Side-chain changes in a nanobody designed against a Sandarakinorhabdus limnophila protein

The starting design is a 123-residue nanobody (VHH) that sets all three of its CDR loops against a mostly loop-built surface of a substrate-binding domain-containing protein from Sandarakinorhabdus limnophila. Structures and effects on binding alike are computed by a predictive model, and none is measured. Numbering runs sequentially along each chain rather than by an antibody scheme.

Target: MDAERVIARERLGLVGPPGLLHRPLRFPQDLTNLPVLLPAKGLDIRTGFDQLLDQAGIQPIILAEVDDMAMLRLLARSSDALTLVPPIVVKDELAAGTLVEVFTIPGLTEEFHAITQRRRFPNPLLRELLEG

Starting design: QVQLQESGGGLVQAGGSLRVSCAASGRTSRIRTMAWFRQAPGKEREFLAAMNRAGAASYGDSVRGRFTISRDYAKNSVDLQLDGLRPEDTAVYYCAALEGYGIDIDEEDVAYWGQGTQVTVSS

The predicted pose of the binder on its target:
């Protein structure tokens, strides 16, 4: 019998390499002209983000959409773009200053779940969160 | 550092067209937006157009519909097509490079300037 429980709720942010913007981001208006990397459609966090942009009539320049947080982290590290991601996913890059968080999206969170079957911690990020 | 080299200026009759180009060289990896300004004698420098590396573009009010900014990725250059030229378009045309993606450009945001290319429109 599988049991799923929320082990953490993390806010979502837009992160990117330093110097992408000269001024603080005006959300969501400034996204119209910026390259972004997004979680794939169908995820709760993507739906919430899309609703905020749709309400304002904003369409960003989407470079890629991915359904894997590890791939999203790798692309955030290597792309000259803003990435929609929980900052905890890129905490080492934020600590090193190779990425900076340019905006925290109010009211949008990502839930991390533990699965209690044989692969209790299939994602190393989830294991790191449980140990901290 | 970054060096910007403008080309394509010259003398043209009213109603004519010119294409000015700006090639960037040096440490260009942090240049995200390139822009064109102009300065006529006795006037302040005026924003004309900008394009960022993602392809977003903006135009100043005085030139919207007549000038078109574009990138040539093969030449690593940014071009400004000047159509419907008038004598009041006579100016030195300057290339500018910016480190941010923003296309709402203040002159103060410019990191590097070119030396300029003269465009002269005769009546």
């Amino acid at each position: 019998m599988d049991a799923e429980r929320v082990i953490a709720r993390e806010r979502l942010g837009l992160v990117g390499p330093p110097g992408l913007l000269h001024r603080p981001l005006r959300f969501p208006q400034d996204l119209t002209n910026l390259p972004v990397l997004l979680p794939a459609k169908g995820l709760d966090i993507r739906t919430g983000f899309d609703q905020l942009l749709d309400q304002a009539g904003i369409q960003p320049i989407i470079l890629a959409e991915v359904d894997d947080m590890a791939m999203l982290r790798l692309l955030a590290r290597s792309s000259d773009a803003l990435t929609l991601v929980p900052p905890i996913v890129v905490k080492d890059e934020l600590a090193a200053g190779t990425l900076v968080e340019v905006f925290t999206i109010p009211g949008l969170t990502e839930e991390f779940h533990a699965i209690t079957q044989r692969r209790r911690f299939p994602n190393p990020l989830l294991r790191e969160l449980l140990e901290g | 550092q970054v060096q910007l080299q403008e080309s394509g200026g010259g003398l043209v009759q009213a109603g004519g067209s010119l294409r000015v180009s700006c090639a960037a060289s040096g440490r260009t990896s942090r240049i995200r937006t390139m822009a064109w300004f102009r300065q006529a004698p006795g006037k302040e420098r005026e924003f004309l157009a900008a394009m960022n590396r993602a392809g977003a573009a903006s135009y100043g009010d005085s030139v919207r519909g007549r000038f078109t900014i574009s990138r040539d990725y093969a030449k690593n250059s940014v071009d400004l097509q000047l159509d419907g030229l008038r004598p009041e378009d006579t100016a030195v045309y300057y290339c500018a490079a910016l480190e941010g993606y923003g296309i709402d450009i203040d002159e103060e945001d410019v990191a590097y300037w070119g030396q300029g290319t003269q465009v002269t429109v005769s009546s």

The binder's Arg32 (CDR1) and Arg53 (CDR2) form salt bridges with target Asp80. The rest of the CDR2 contact is with target Asn33, Pro35 and Ile61. In CDR3, Tyr101 lies against target Leu20, Leu34 and Pro35, while Asp104 and Asp109 reach target Arg23. Each candidate is built on and compared with the incumbent, the best design so far.

The first candidate changes Ile103 to Val in CDR3 and is predicted to be neutral. Both branched side chains rest against target Asn33, so the extra carbon of isoleucine appears to add little. The starting design remains the incumbent.

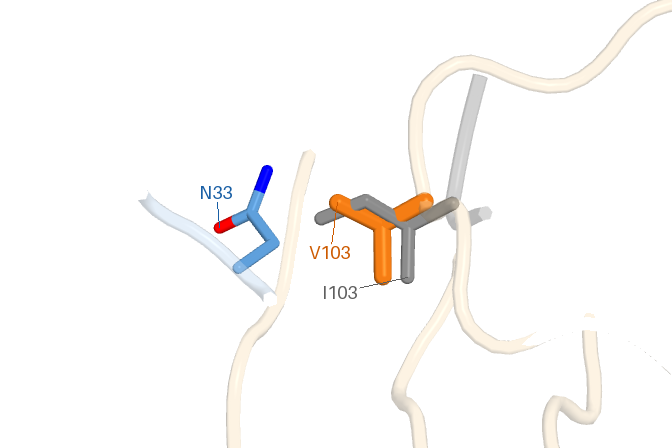
Ile103 to Val beside target Asn33, with the old side chain gray, the new one orange and target residues blue. In every panel, a dashed line is a polar contact in that particular model; only those that persist from model to model count as bonds in the text.

Changing Ala56 to Gly in CDR2 is predicted to be beneficial. Alanine leans on target Asn33, whereas glycine only grazes Asn33 and Ile61. The backbone of neighboring Ala57 gains a hydrogen bond to Asn33, and Ile103 moves from Asn33 to target Leu21 and Asp30, although Tyr101 loses its packing against Asp80. Removing the methyl group plausibly lets the loop settle more closely. Gly56 is carried forward.

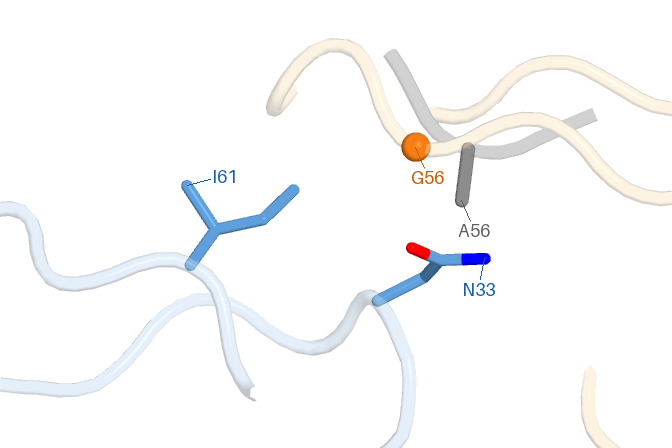
Ala56 to Gly, with target Asn33 and Ile61.

Tyr101 to Ala with Ile103 to Val is predicted to be neutral. Ala101 keeps the backbone hydrogen bond to target Leu20 and still meets Leu20 and Pro35, but loses Leu34 and the hydrogen bonds to Asp80. Val103 gives up Leu21, Arg23 and Asp30. New contacts from binder Gly102 and Ile105 to target His22 may compensate. Neither change is kept.

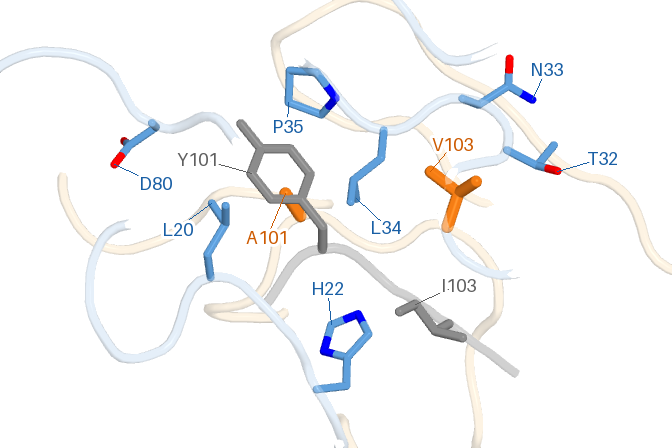
Tyr101 to Ala and Ile103 to Val, with target Leu20, His22, Thr32, Asn33, Leu34, Pro35 and Asp80.

For Leu98 to Met in CDR3, the predicted effect is deleterious. Either residue touches target His22, but with methionine the Ala57 hydrogen bond disappears, Tyr101 trades Leu34 for Asp80, and Ile103 slips from Leu21 back to Asn33. The more flexible side chain may support the loop arrangement less well. Leu98 stays.

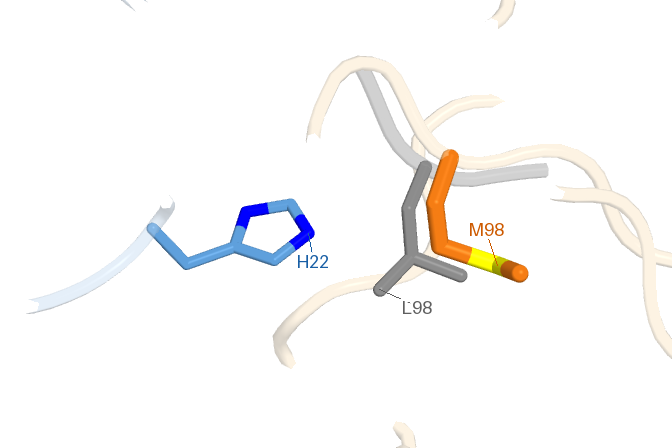
Leu98 to Met beside target His22.

Gly55 to Leu in CDR2, combined with Asp109 to Leu in CDR3, is predicted to be strongly deleterious. The model cannot place this binder reliably. In the incumbent, Gly55 skims target Ile61, and Asp109 contacts His22 and forms a salt bridge with Arg23. Crowding at the first site or loss of charge at the second could be responsible, and the pair is discarded.

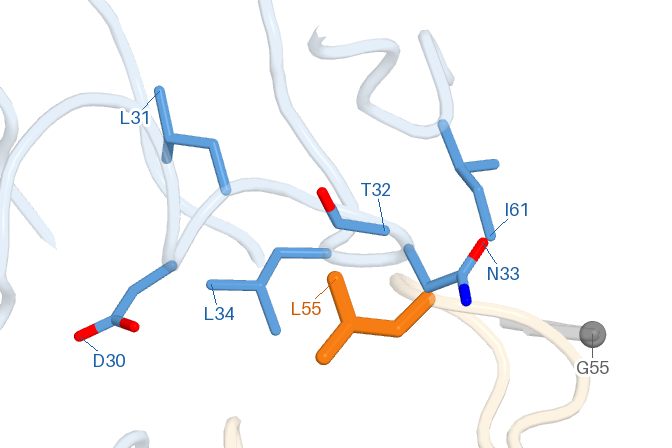
Gly55 to Leu laid onto the incumbent's pose, with target Asp30 through Leu34 and Ile61.

The next candidate combines Ala54 to Leu, Ala57 to Thr and Tyr101 to Phe, and is predicted to be strongly deleterious. Leu54 reaches only the target residues that alanine already covers, Pro35 and Ile61. Thr57 loses the hydrogen bond to Asn33, Phe101 lacks the hydroxyl that bonds to Asp80, and Ile103 leaves Leu21 and Asp30 for Asn33. Added bulk may lift CDR2 away, though no change is isolated here. The incumbent stands.

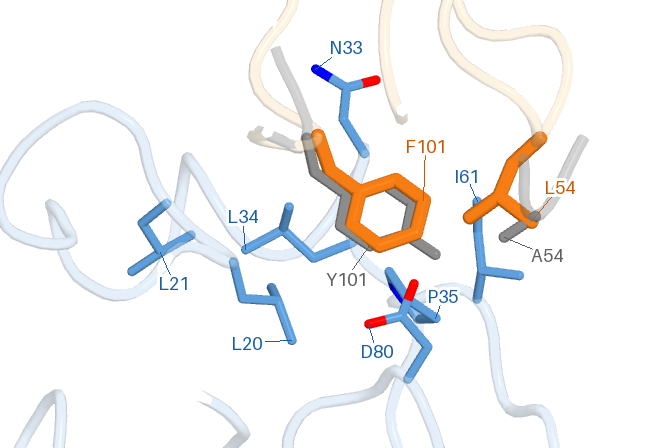
Tyr101 to Phe and Ala54 to Leu, with target Leu20, Leu21, Asn33, Leu34, Pro35, Ile61 and Asp80.

Arg32 to Trp alone is predicted to be strongly deleterious, and leaves the binder's placement uncertain. Arginine hydrogen-bonds to the backbone of target Gly19, lies along Leu20 and pairs with Asp80. A rigid, uncharged indole cannot form that salt bridge and probably fits the site poorly. Arg32 is retained.

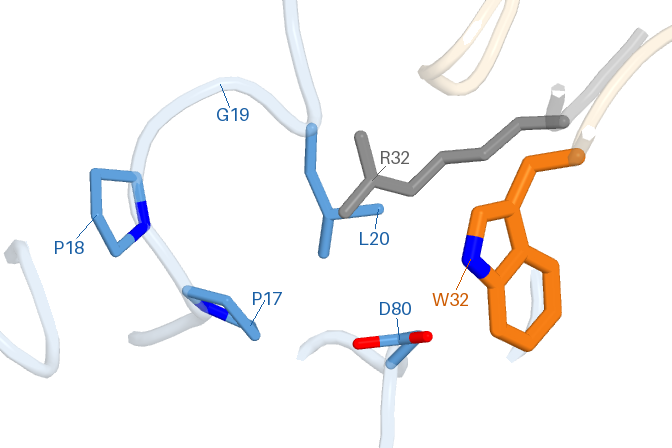
Arg32 to Trp, with target Pro17, Pro18, Gly19, Leu20 and Asp80.

Together, Gly100 to Phe and Ile103 to Val are predicted to be beneficial. Glycine only brushes target Gly19, Leu20 and His22, whereas the phenyl ring sits against Leu21 and His22. Val103 keeps Asp30 but relinquishes Leu21 and the backbone hydrogen bond to Arg23. Since valine alone makes no difference in the starting design, the ring's new nonpolar contact is the likelier source of the gain, though it is not tested separately. Both changes enter the incumbent.

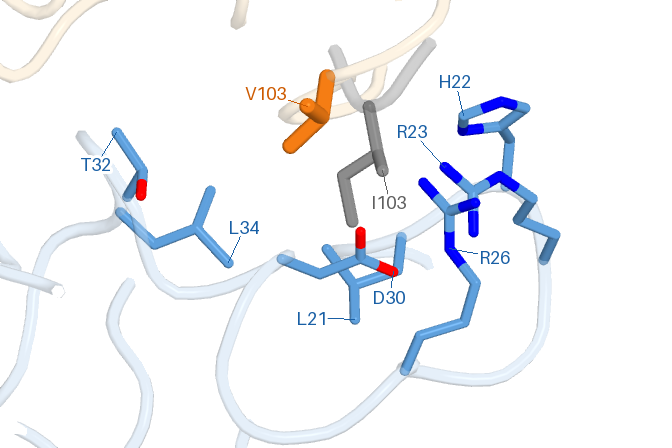
Ile103 to Val, with target Leu21, His22, Arg23, Arg26, Asp30, Thr32 and Leu34.

Three CDR3 changes, Leu98 to Phe, Gly102 to Val and Glu108 to Asp, are jointly predicted to be beneficial. Gly102 has only a glancing contact with target His22, and none of the new residues holds a lasting contact with the target. The contacts therefore do not explain the result, although an effect on loop shape is possible. All three are carried forward.

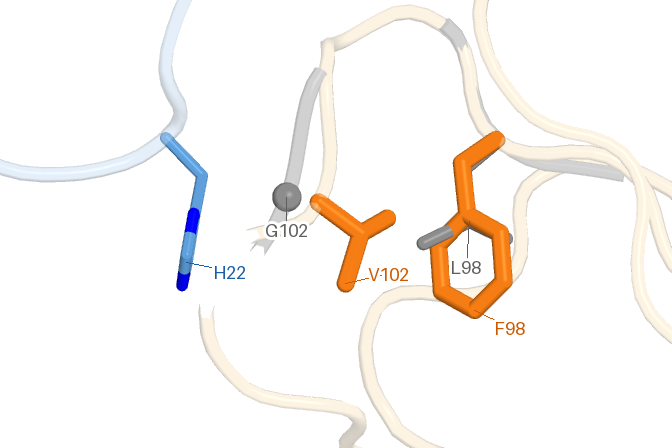
Gly102 to Val and Leu98 to Phe, with target His22.

Glu99 to Val in CDR3 is predicted to be neutral. Both residues sit at the fringe of the interface, scarcely reaching target Gly19, so the charge seems to matter little. The incumbent keeps Glu99.

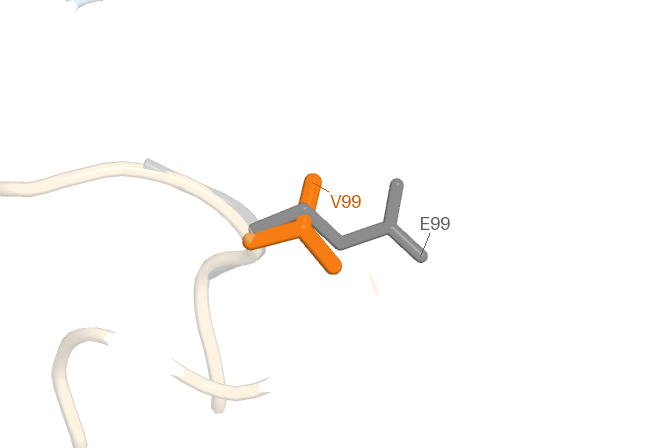
Glu99 to Val, with no target residue close enough to be drawn.

A deleterious effect is predicted for Phe100 to Tyr with Asp104 to Leu. Tyrosine preserves the ring contacts with target Leu21 and His22. In the incumbent, Asp104 forms salt bridges with target Arg23 and Arg26, and leucine offers only nonpolar contact with Arg23, which Val103 now also touches. The lost charge pairing is the more evident explanation, but the added hydroxyl cannot be excluded. Neither change is adopted.

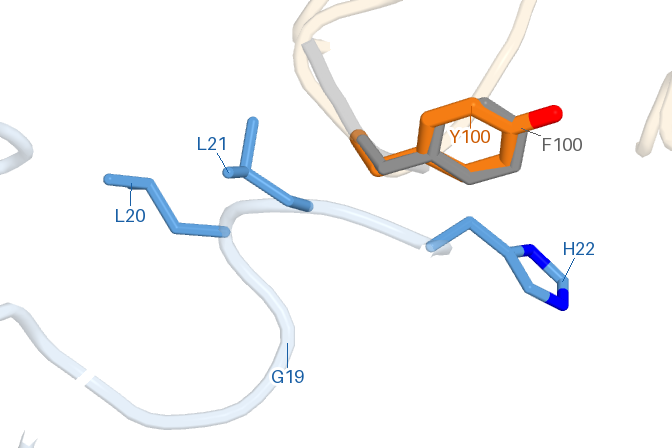
Phe100 to Tyr, with target Gly19, Leu20, Leu21 and His22.

In CDR2, the combination of Asn52 to Leu, Gly56 to Thr and Ala57 to Gly is predicted to be strongly deleterious. Leu52 touches target Asn33 but cannot donate asparagine's hydrogen bond to its backbone. Thr56 presses against Asn33 and Ile61, and Gly57 loses its own hydrogen bond to Asn33. Side-chain bulk seems a poor substitute for these polar links, and the incumbent is unchanged.

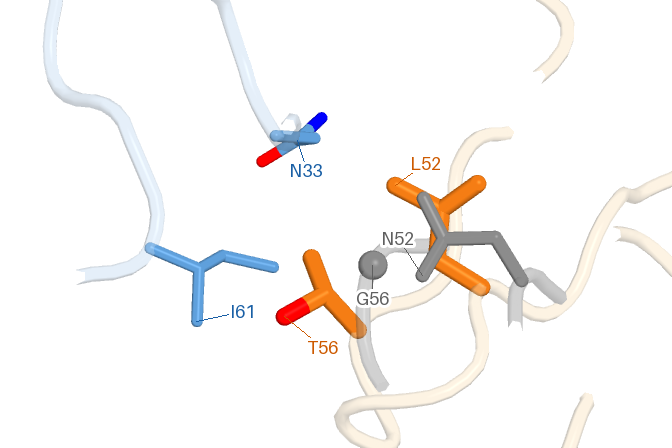
Asn52 to Leu and Gly56 to Thr, with target Asn33 and Ile61.

Ala57 to Gly, Phe100 to Ile and Asp104 to Tyr are together predicted to be strongly deleterious. Here Gly57 keeps the hydrogen bond to target Asn33, Ile100 meets Leu20 as well as Leu21 and His22, and binder Asp109 gains contact with His22. Tyr104, however, forfeits the salt bridges to Arg23 and Arg26. This again suggests a need for an acid at that position, although the other changes may contribute. The candidate is set aside.

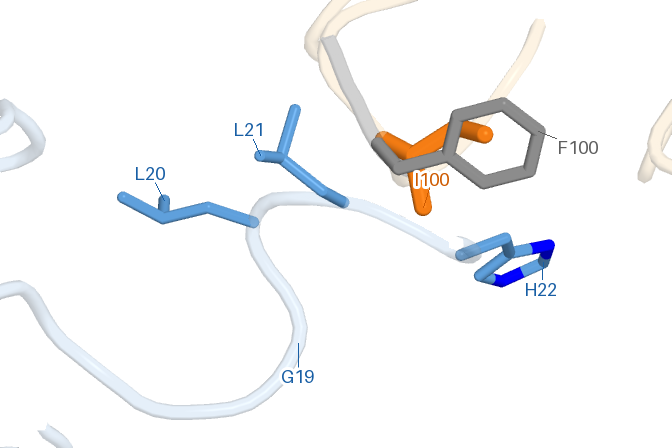
Phe100 to Ile, with target Gly19, Leu20, Leu21 and His22.

Changing Tyr101 to Lys is predicted to be strongly deleterious, and no dependable binding mode emerges. Although target Asp80 is nearby, the tyrosine ring occupies a nonpolar patch formed by Leu20, Leu34 and Pro35. Because alanine is tolerated here in an earlier pair, burying a charge is a likelier cause than losing the ring. Tyr101 remains.

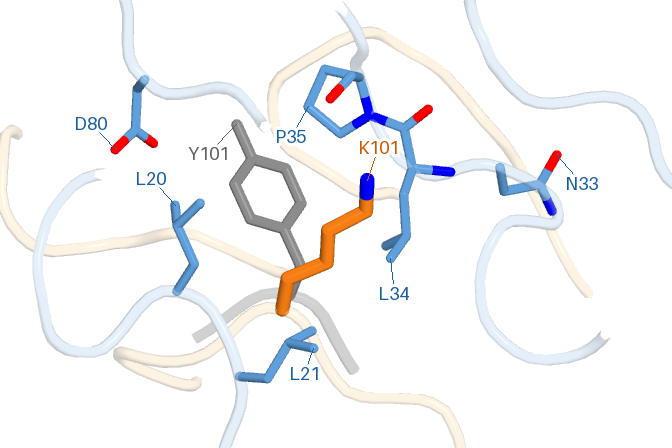
Tyr101 to Lys laid onto the incumbent's pose, with target Leu20, Leu21, Asn33, Leu34, Pro35 and Asp80.

Tyr101 to Phe, now on its own, is predicted to be neutral. The ring still covers target Leu20, Leu34 and Pro35, and the backbone hydrogen bond to Leu20 persists. Only the hydrogen bonds to Asp80 are lost, so they appear dispensable. This also points to the CDR2 changes in the earlier candidate containing Leu54 and Thr57. The incumbent keeps tyrosine.

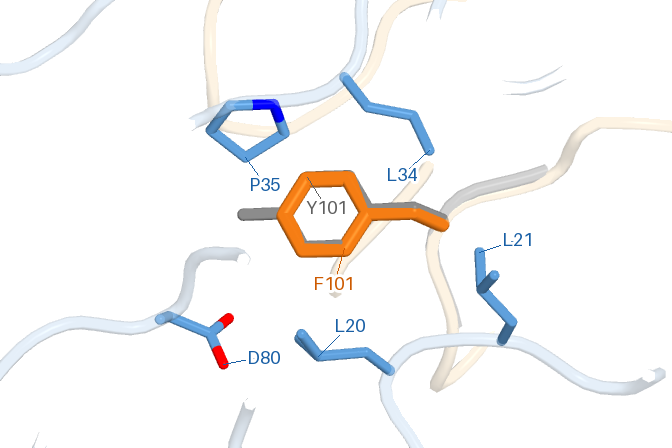
Tyr101 to Phe, with target Leu20, Leu21, Leu34, Pro35 and Asp80.

The predicted effect of Val103 to Leu is neutral. Valine meets only target Asp30, while leucine also reaches Leu21, His22, Arg23 and Leu34 and adds a backbone hydrogen bond to His22. The contacts do not explain why this broader footprint brings no gain. Val103 stays.

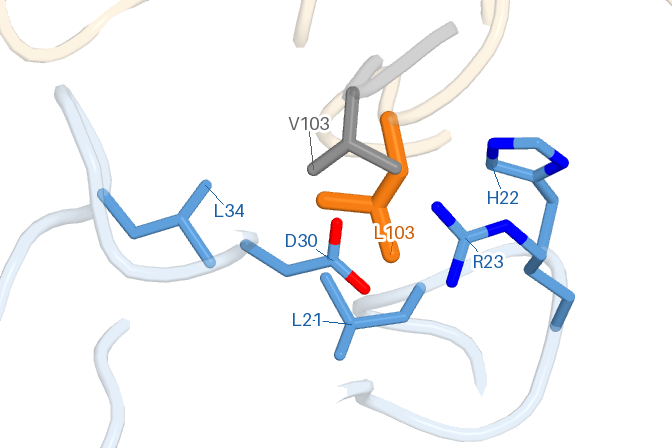
Val103 to Leu, with target Leu21, His22, Arg23, Asp30 and Leu34.

Asn52 to Ser, Ala57 to Gly and Tyr101 to Phe are predicted to be deleterious in combination. Ser52 and Gly57 both lose their hydrogen bonds to target Asn33, serine perhaps being too short to reach. Phe101 keeps its nonpolar contacts and touches Asp80 without hydrogen-bonding to it. As that change is neutral alone, the loosened CDR2 is the probable cause. None is kept.

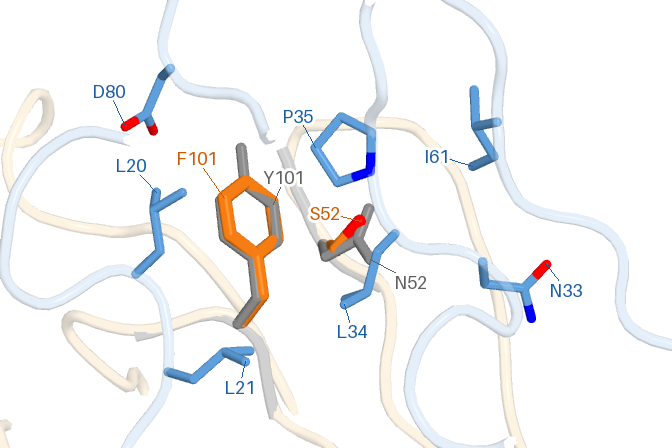
Tyr101 to Phe and Asn52 to Ser, with target Leu20, Leu21, Asn33, Leu34, Pro35, Ile61 and Asp80.

The best design overall carries Ala56 to Gly, Leu98 to Phe, Gly100 to Phe, Gly102 to Val, Ile103 to Val and Glu108 to Asp. It is predicted to be far better than the starting design, and its interface is modelled with confidence.

Final design: QVQLQESGGGLVQAGGSLRVSCAASGRTSRIRTMAWFRQAPGKEREFLAAMNRAGGASYGDSVRGRFTISRDYAKNSVDLQLDGLRPEDTAVYYCAAFEFYVVDIDEDDVAYWGQGTQVTVSS

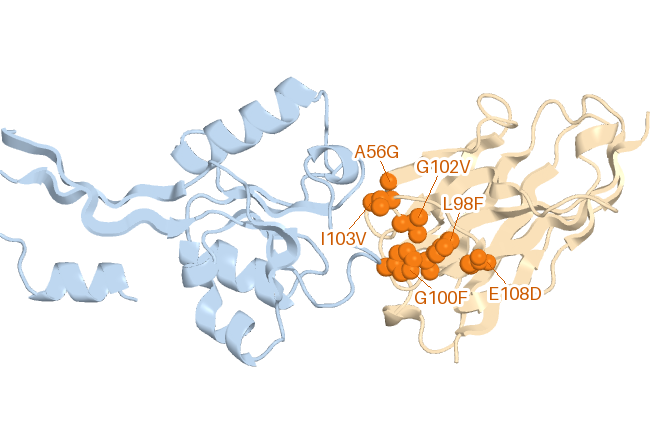
The whole final complex, with the target pale blue, the binder pale orange and side chains that differ from the start as orange spheres.

Against this target, the predictions favor complementary charges around a nonpolar center. Binder Arg32 pairs with target Asp80, as does the untested Arg53, and an acid at position 104 meets target Arg23 and Arg26. Position 101 suits an uncharged side chain over target Leu20, Leu34 and Pro35, with tyrosine and phenylalanine about equal, and the favored design places Phe100 against Leu21 and His22. Position 103 accepts valine, isoleucine or leucine in the settings tried. In CDR2, the predictions favor Asn52 and the Ala57 backbone hydrogen-bonded to target Asn33, with small residues between them, notably Gly56. They disfavor tryptophan at 32, lysine at 101 and methionine at 98 and, on the evidence of combined changes only, added bulk in CDR2 and removal of the acid at 104.